Designing a nanobody against a gpW family protein

The target is a gpW family head-tail joining protein from Xanthobacter.

Target sequence: MSIDPCAEAERLRALRTEIITGGKPVRIKENEREVQYGAADVPRLDALIAEYERACAVATSAPRRRFAKRMRFGCH

Starting nanobody, numbered sequentially along the chain: EVQLVESGGGLVQPGRSLTLSCAASGFTISDYDMGWYRQAPGKQRELVAAIVGTVIVYADSVKGRFTISRDNAKNSIYLQMNSLRPEDTALYYCAADGMYTDDEYWGQGTQVTVSS

Co-folded model of the target and the binder:
Amino acid sequence: MSIDPCAEAERLRALRTEIITGGKPVRIKENEREVQYGAADVPRLDALIAEYERACAVATSAPRRRFAKRMRFGCH
Amino acid sequence: EVQLVESGGGLVQPGRSLTLSCAASGFTISDYDMGWYRQAPGKQRELVAAIVGTVIVYADSVKGRFTISRDNAKNSIYLQMNSLRPEDTALYYCAADGMYTDDEYWGQGTQVTVSS
Repeated sequence: MSIDPCAEAERLRALRTEIITGGKPVRIKENEREVQYGAADVPRLDALIAEYERACAVATSAPRRRFAKRMRFGCH
Repeated sequence: EVQLVESGGGLVQPGRSLTLSCAASGFTISDYDMGWYRQAPGKQRELVAAIVGTVIVYADSVKGRFTISRDNAKNSIYLQMNSLRPEDTALYYCAADGMYTDDEYWGQGTQVTVSS
């Protein structure tokens, strides 16, 4: 029942491209209902893609990899 | 003061169920990705389940048996553990990771032991 978050991020990116290039709205299932996304909804779609990309990182990476934020010097 | 406090661990027989709770204070969990991790002696800490924004992730070893949930009103997350196995024996940690910040918080852990 769990969605593979890495595959879902890729699918959503393809749908984003379809909106931008084709101009037709797409329908995306969120929970138990479908939500329509058109060109005006691209920022909301980007937020959803970012969630799945973070989920992919959680599912596939050691937590230590998240410490790319330690590469921002100035910690204290 | 920021705290994550796990509770609900214990000794149970294989096949039984247990519910873990994690109460957060000092921050609002709705702004954080939340998760459960576990570490058995001599092993690396591993992901059990996480809520990342609206997306829920489970380790393959617990899919279908464990359920993570969030209650923003109680500022808490839960892990329902069904069909427990001896290999689920571990110290279970609650963790929070900021969606838009570098914040990372960990609890002290609650022990789950599955044994006859």

Every structure and outcome here comes from computation, and nothing has been measured.

The first mutant carries the nanobody mutations V55→Y and D102→Q, and it ranks worse than the starting design, which remains the reference. Originally, V55 in CDR2 lies against target E51, Y52 and A55, while D102 in CDR3 makes a backbone hydrogen bond with target K69. The mutant cannot be placed reliably on the target. Tyrosine may be too bulky here, but either mutation could be responsible.

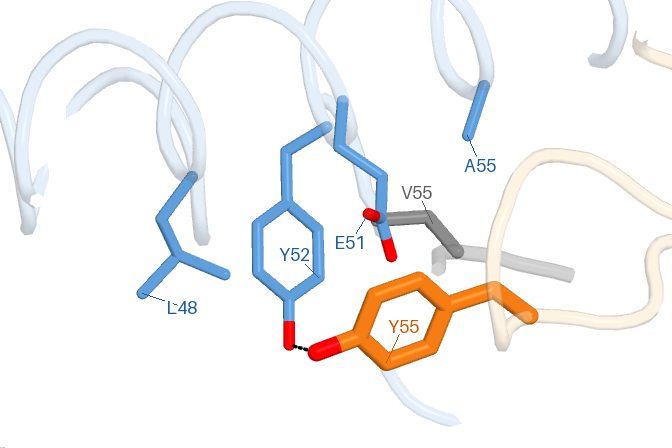
V55→Y near target L48, E51, Y52 and A55, with the old side chain gray, the new one orange and target residues blue. Each close-up shows one of several predicted models, with close polar atoms joined by dashes; the discussion ignores those that don't recur across predictions.

The combination V52→F, D97→R and D103→Q ranks better and becomes the reference. In CDR2, V52 rests on R54, A55 and V58 of a target helix, and the larger phenylalanine also reaches target E51. Its ring plausibly suits the small nonpolar residues and the carbon stems of the charged ones. Binder residue 97 gives up a salt bridge to target R66, and 103 has no lasting contact in either form. As the nanobody shifts, its D33 gains packing against target R54, while its V55 leaves target A55. The credit belongs to the set.

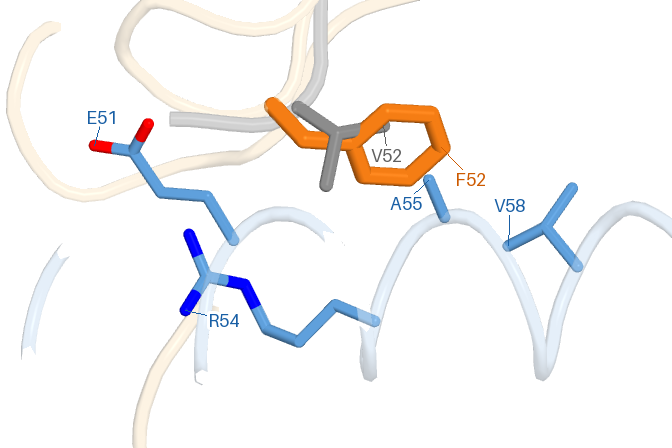
V52→F beside target E51, R54, A55 and V58, with the old binder laid onto the new pose.

With I56→P, Y100→T and Q103→E, the design ranks worse. None of these residues holds a target contact before or after, so the effect is probably indirect, perhaps through proline constraining the CDR2 backbone. The nanobody moves, gaining contacts with target A55 and A59, but its T54 no longer packs against target E51.

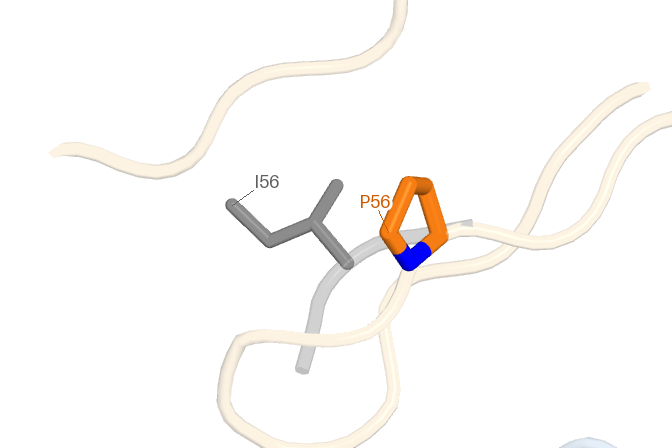
I56→P, with no target residue close enough to be drawn.

Pairing F52→M with M99→W ranks far worse. In the reference, both F52 and the CDR3 residue M99 lean on target R54. Trading the ring for a flexible chain while enlarging its partner may spoil that arrangement, although the mutant yields no dependable complex to inspect.

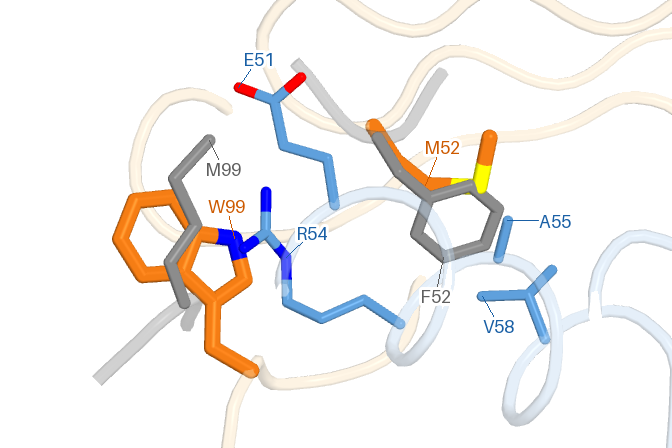
F52→M and M99→W with target E51, R54, A55 and V58.

The next mutant, F52→M with V55→T and E104→Y, also ranks far worse, and its placement is uncertain. Besides removing the ring, it puts a hydroxyl where V55 offers a nonpolar surface to target E51 and Y52. Binder E104 has no persistent contact to lose. Suspicion falls on the methionine shared with the previous mutant, though it is not tested alone.

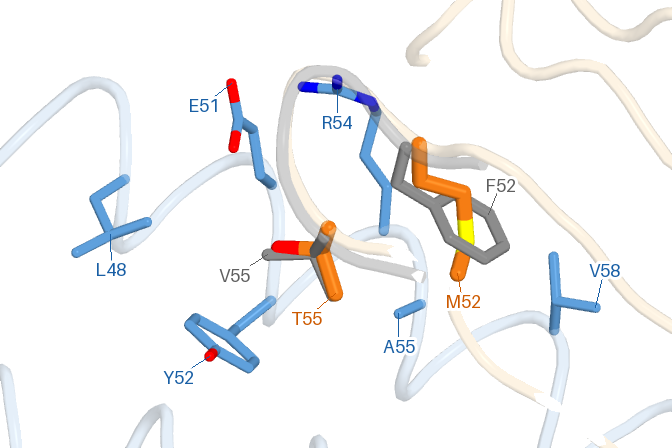
F52→M and V55→T laid onto the earlier pose, near target E51, Y52, R54, A55 and V58.

Introducing V57→Q and Y105→H gives a design that ranks better, and both mutations are kept. V57 in CDR2 only grazes target P5 and A55, whereas glutamine settles against P5 in a shifted pose. Its extra length probably helps it reach the proline ring. Binder residue 105 makes no steady contact either way, although an indirect contribution remains possible.

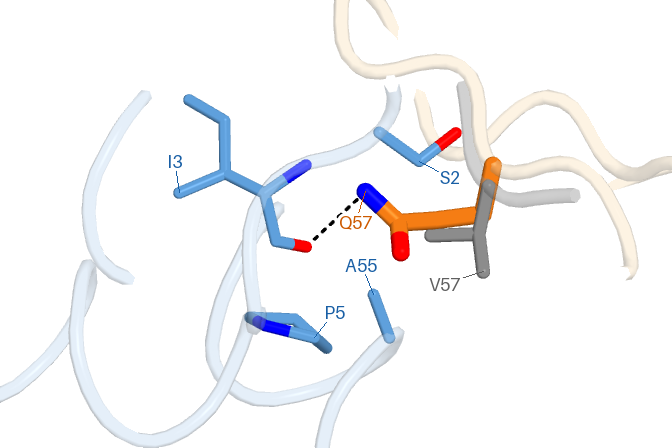
V57→Q with target S2, I3, P5 and A55.

Together, G53→R and T54→S rank far worse. Binder G53 only brushes target E51 and R54, while T54 both packs against E51 and hydrogen bonds to it. Serine keeps the hydrogen bonds but loses the packing. Arginine adds its own packing and a backbone hydrogen bond to E51, and binder V55 gains such a bond too. These contacts do not explain so large a drop.

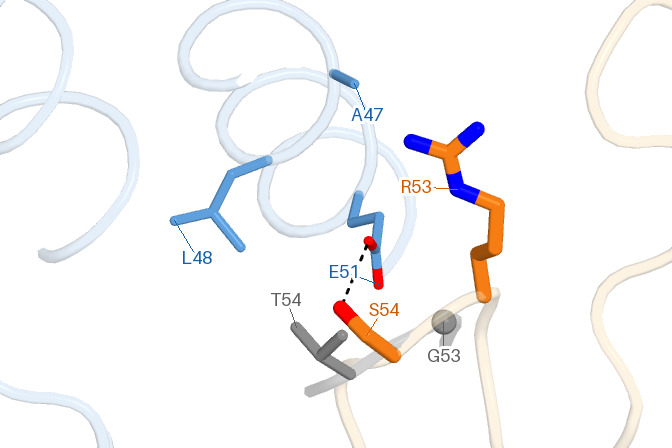
G53→R and T54→S near target A47, L48 and E51.

A mutant with V55→I, T101→S and E104→Y ranks better and takes over as the reference. Isoleucine retains the contacts with target E51 and Y52, and its extra carbon may fill the space more fully. Binder residue 101 stays out of steady contact, and Y104 just skims target V58. The pose adjusts so that binder R97 now lies against V58, presumably through the nonpolar part of its side chain. Which mutation matters most is unresolved.

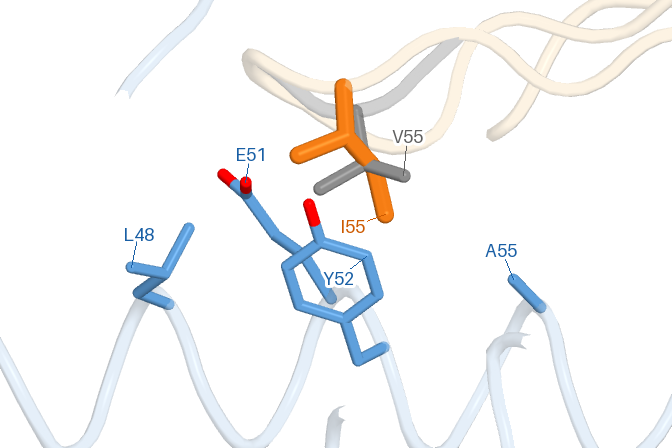
V55→I beside target L48, E51, Y52 and A55.

The set F52→V, Y58→F and R97→W ranks far worse. Valine keeps target R54 and A55 but no longer spans E51 and V58. Binder Y58 has a backbone hydrogen bond with target S2, which fades to a glancing contact with phenylalanine, while tryptophan preserves the contact with target V58. The shifted nanobody picks up target P63 and A55, but its D33 loses packing against R54. The new contacts apparently cannot make up for poorer coverage of the helix.

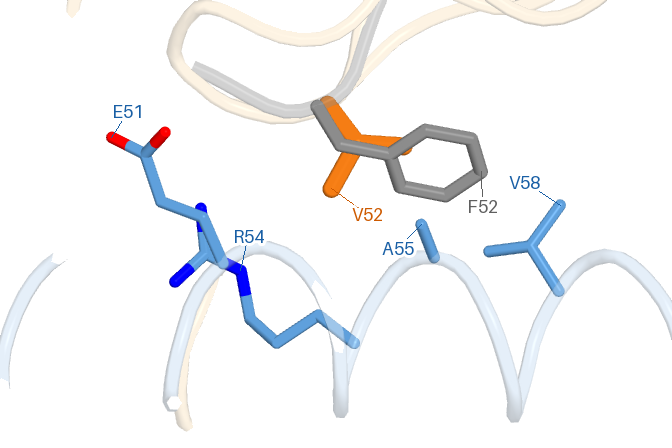
F52→V with target E51, R54, A55 and V58, the old binder laid onto the new pose.

Combining F52→V, I55→F and R97→S likewise ranks far worse, and no trustworthy pose emerges. Two side chains that cover target V58 shrink, while a ring replaces the isoleucine beside target E51 and Y52. A gap in one place and crowding in another is a reasonable guess.

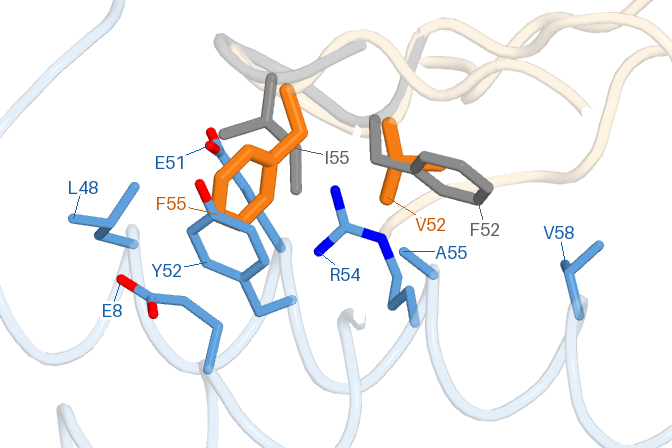
F52→V and I55→F laid onto the earlier pose, near target E51, Y52, R54, A55 and V58.

When D33→Q accompanies F52→Y, the mutant ranks far worse. D33 in CDR1 forms a salt bridge with target R54, which neutral glutamine cannot reproduce. Tyrosine adds a hydroxyl that may be costly to bury against the helix. With no reliable placement of the mutant, both explanations remain inferences.

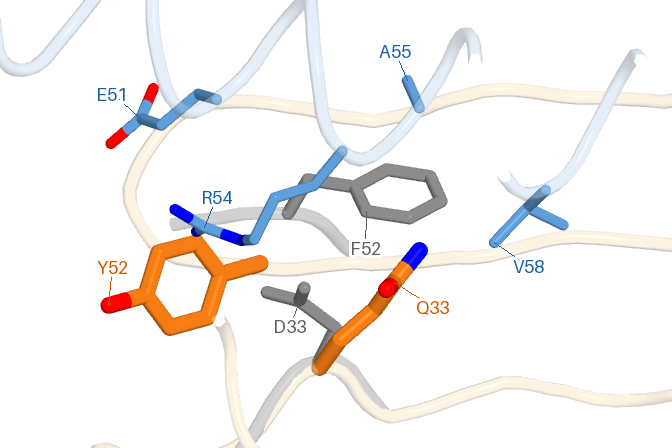
D33→Q and F52→Y laid onto the earlier pose, beside target E51, R54, A55 and V58.

The pair F52→L and G53→R ranks far worse too. Leucine holds target E51, R54 and A55 but loses V58, and binder R97 also leaves V58 as the pose shifts. Binder R53 and I55 gain backbone hydrogen bonds to target E51, yet T54 loses its packing there. The new arginine also sits near target R54, where the positive charges probably repel.

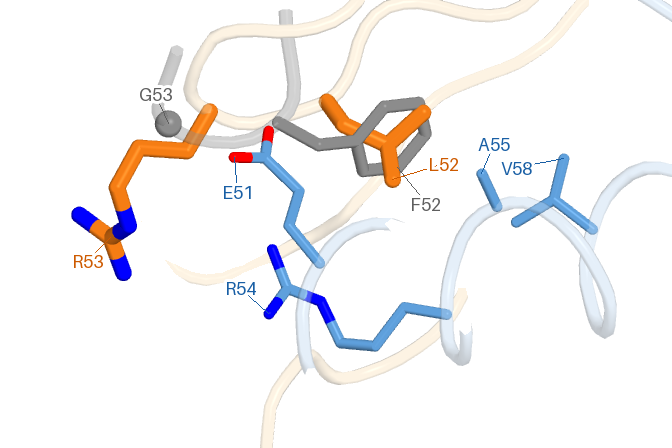
F52→L and G53→R with target E51, R54, A55 and V58.

Making G53→H, I55→V and Y58→L produces a mutant that ranks far worse. The nanobody adopts a different pose, in which its residue 55 exchanges target E51 and Y52 for A47. Neither histidine nor leucine finds a stable partner, and the hydrogen bond to target S2 disappears. Since earlier references accommodate V55, the other two mutations are likelier causes.

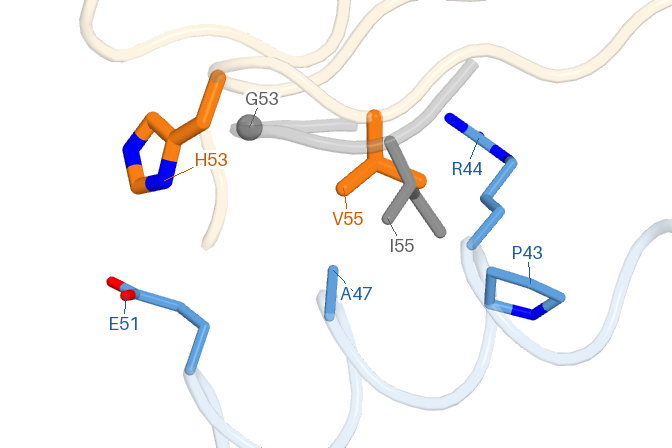
G53→H and I55→V near target P43, R44, A47 and E51, with the old binder laid onto the new pose.

A design bearing F52→Y, M99→L and Y104→I ranks far worse and has no convincing pose. Branched leucine may fit target R54 less well than flexible M99, while Y104 has only a light touch on target V58 to lose. The added hydroxyl at binder position 52 is again a suspect.

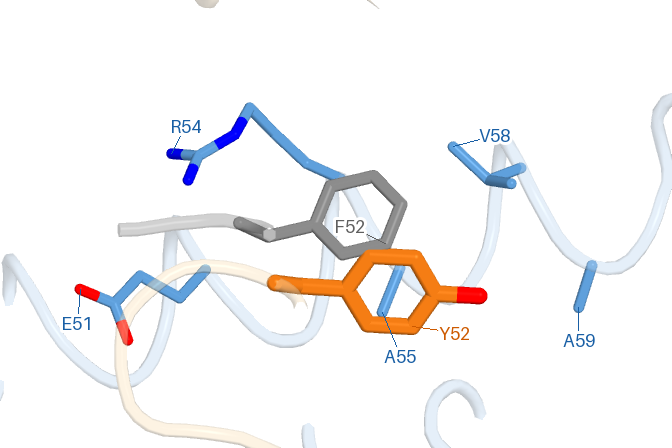
F52→Y near target E51, R54, A55, V58 and A59.

With F52→N, Q57→L and M99→Q, the design again ranks far worse. The nonpolar side chains against target R54 both turn polar, and the glutamine on target P5 becomes a shorter, branched residue. Lost hydrophobic packing is a plausible cause, but the complex is too uncertain to show it.

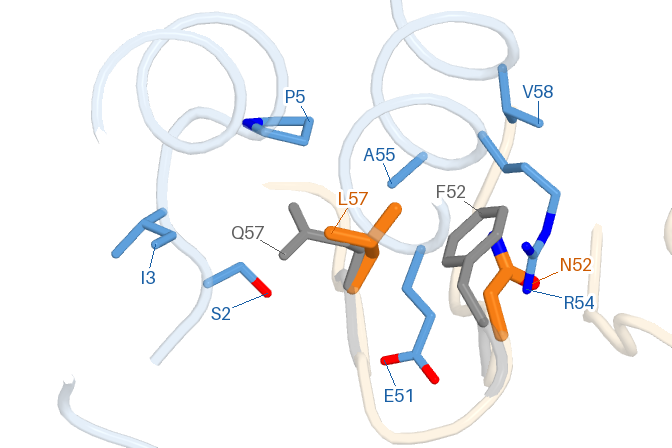
F52→N and Q57→L laid onto the earlier pose, near target P5, E51, R54, A55 and V58.

The mutations G53→L, I55→H and R97→G rank far worse, leaving the nanobody's position in doubt. Leucine may crowd the space beside target E51 and R54, histidine brings a polar ring toward target Y52, and glycine removes the side chain that rests on target V58.

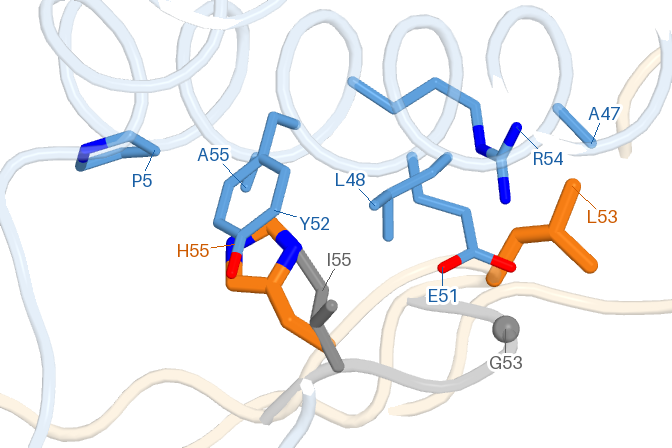
G53→L and I55→H laid onto the earlier pose, beside target L48, E51, Y52, R54 and A55.

Putting F52→Y together with M99→Y ranks far worse, with no credible complex. Both original residues press on target R54, and two tyrosines may be too bulky or polar there. Every mutant with tyrosine at binder position 52 falls sharply, which suggests that an aromatic ring alone is not enough.

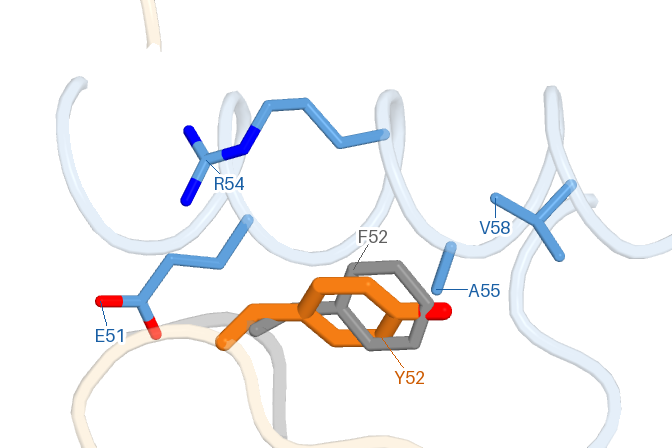
F52→Y laid onto the earlier pose, with target E51, R54, A55 and V58.

The best design overall carries V52→F, V55→I, V57→Q, D97→R, T101→S, D103→Q, E104→Y and Y105→H. It ranks far better than the start, and its interface is predicted with moderate confidence.

Final nanobody: EVQLVESGGGLVQPGRSLTLSCAASGFTISDYDMGWYRQAPGKQRELVAAIFGTIIQYADSVKGRFTISRDNAKNSIYLQMNSLRPEDTALYYCAARGMYSDQYHWGQGTQVTVSS

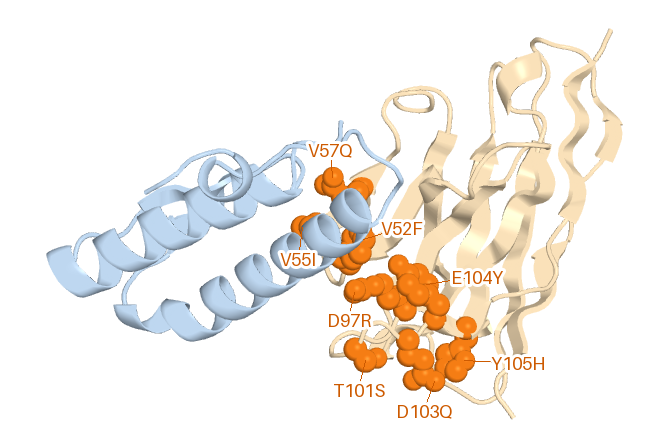
The final complex, with the target pale blue, the binder pale orange and side chains that differ from the start as orange spheres.

The predictions favor a binder whose CDR2 covers the target helix from E51 to V58. That means phenylalanine at binder position 52, glycine at 53, threonine at 54 to pack and hydrogen bond with target E51, and a branched nonpolar residue such as isoleucine at 55. Target R54 is best met by the negative charge of binder D33 and the flexible chain of M99. Around this core, binder Q57 rests on target P5, Y58 hydrogen bonds to target S2, framework K63 lies against target M1 and S2, and R97 covers target V58.

The predictions disfavor smaller, more flexible or more polar replacements for binder F52, large side chains at 53, rings at 55, and loss of the D33 salt bridge. Because every mutant combines mutations, these preferences are inferred from patterns rather than established one position at a time.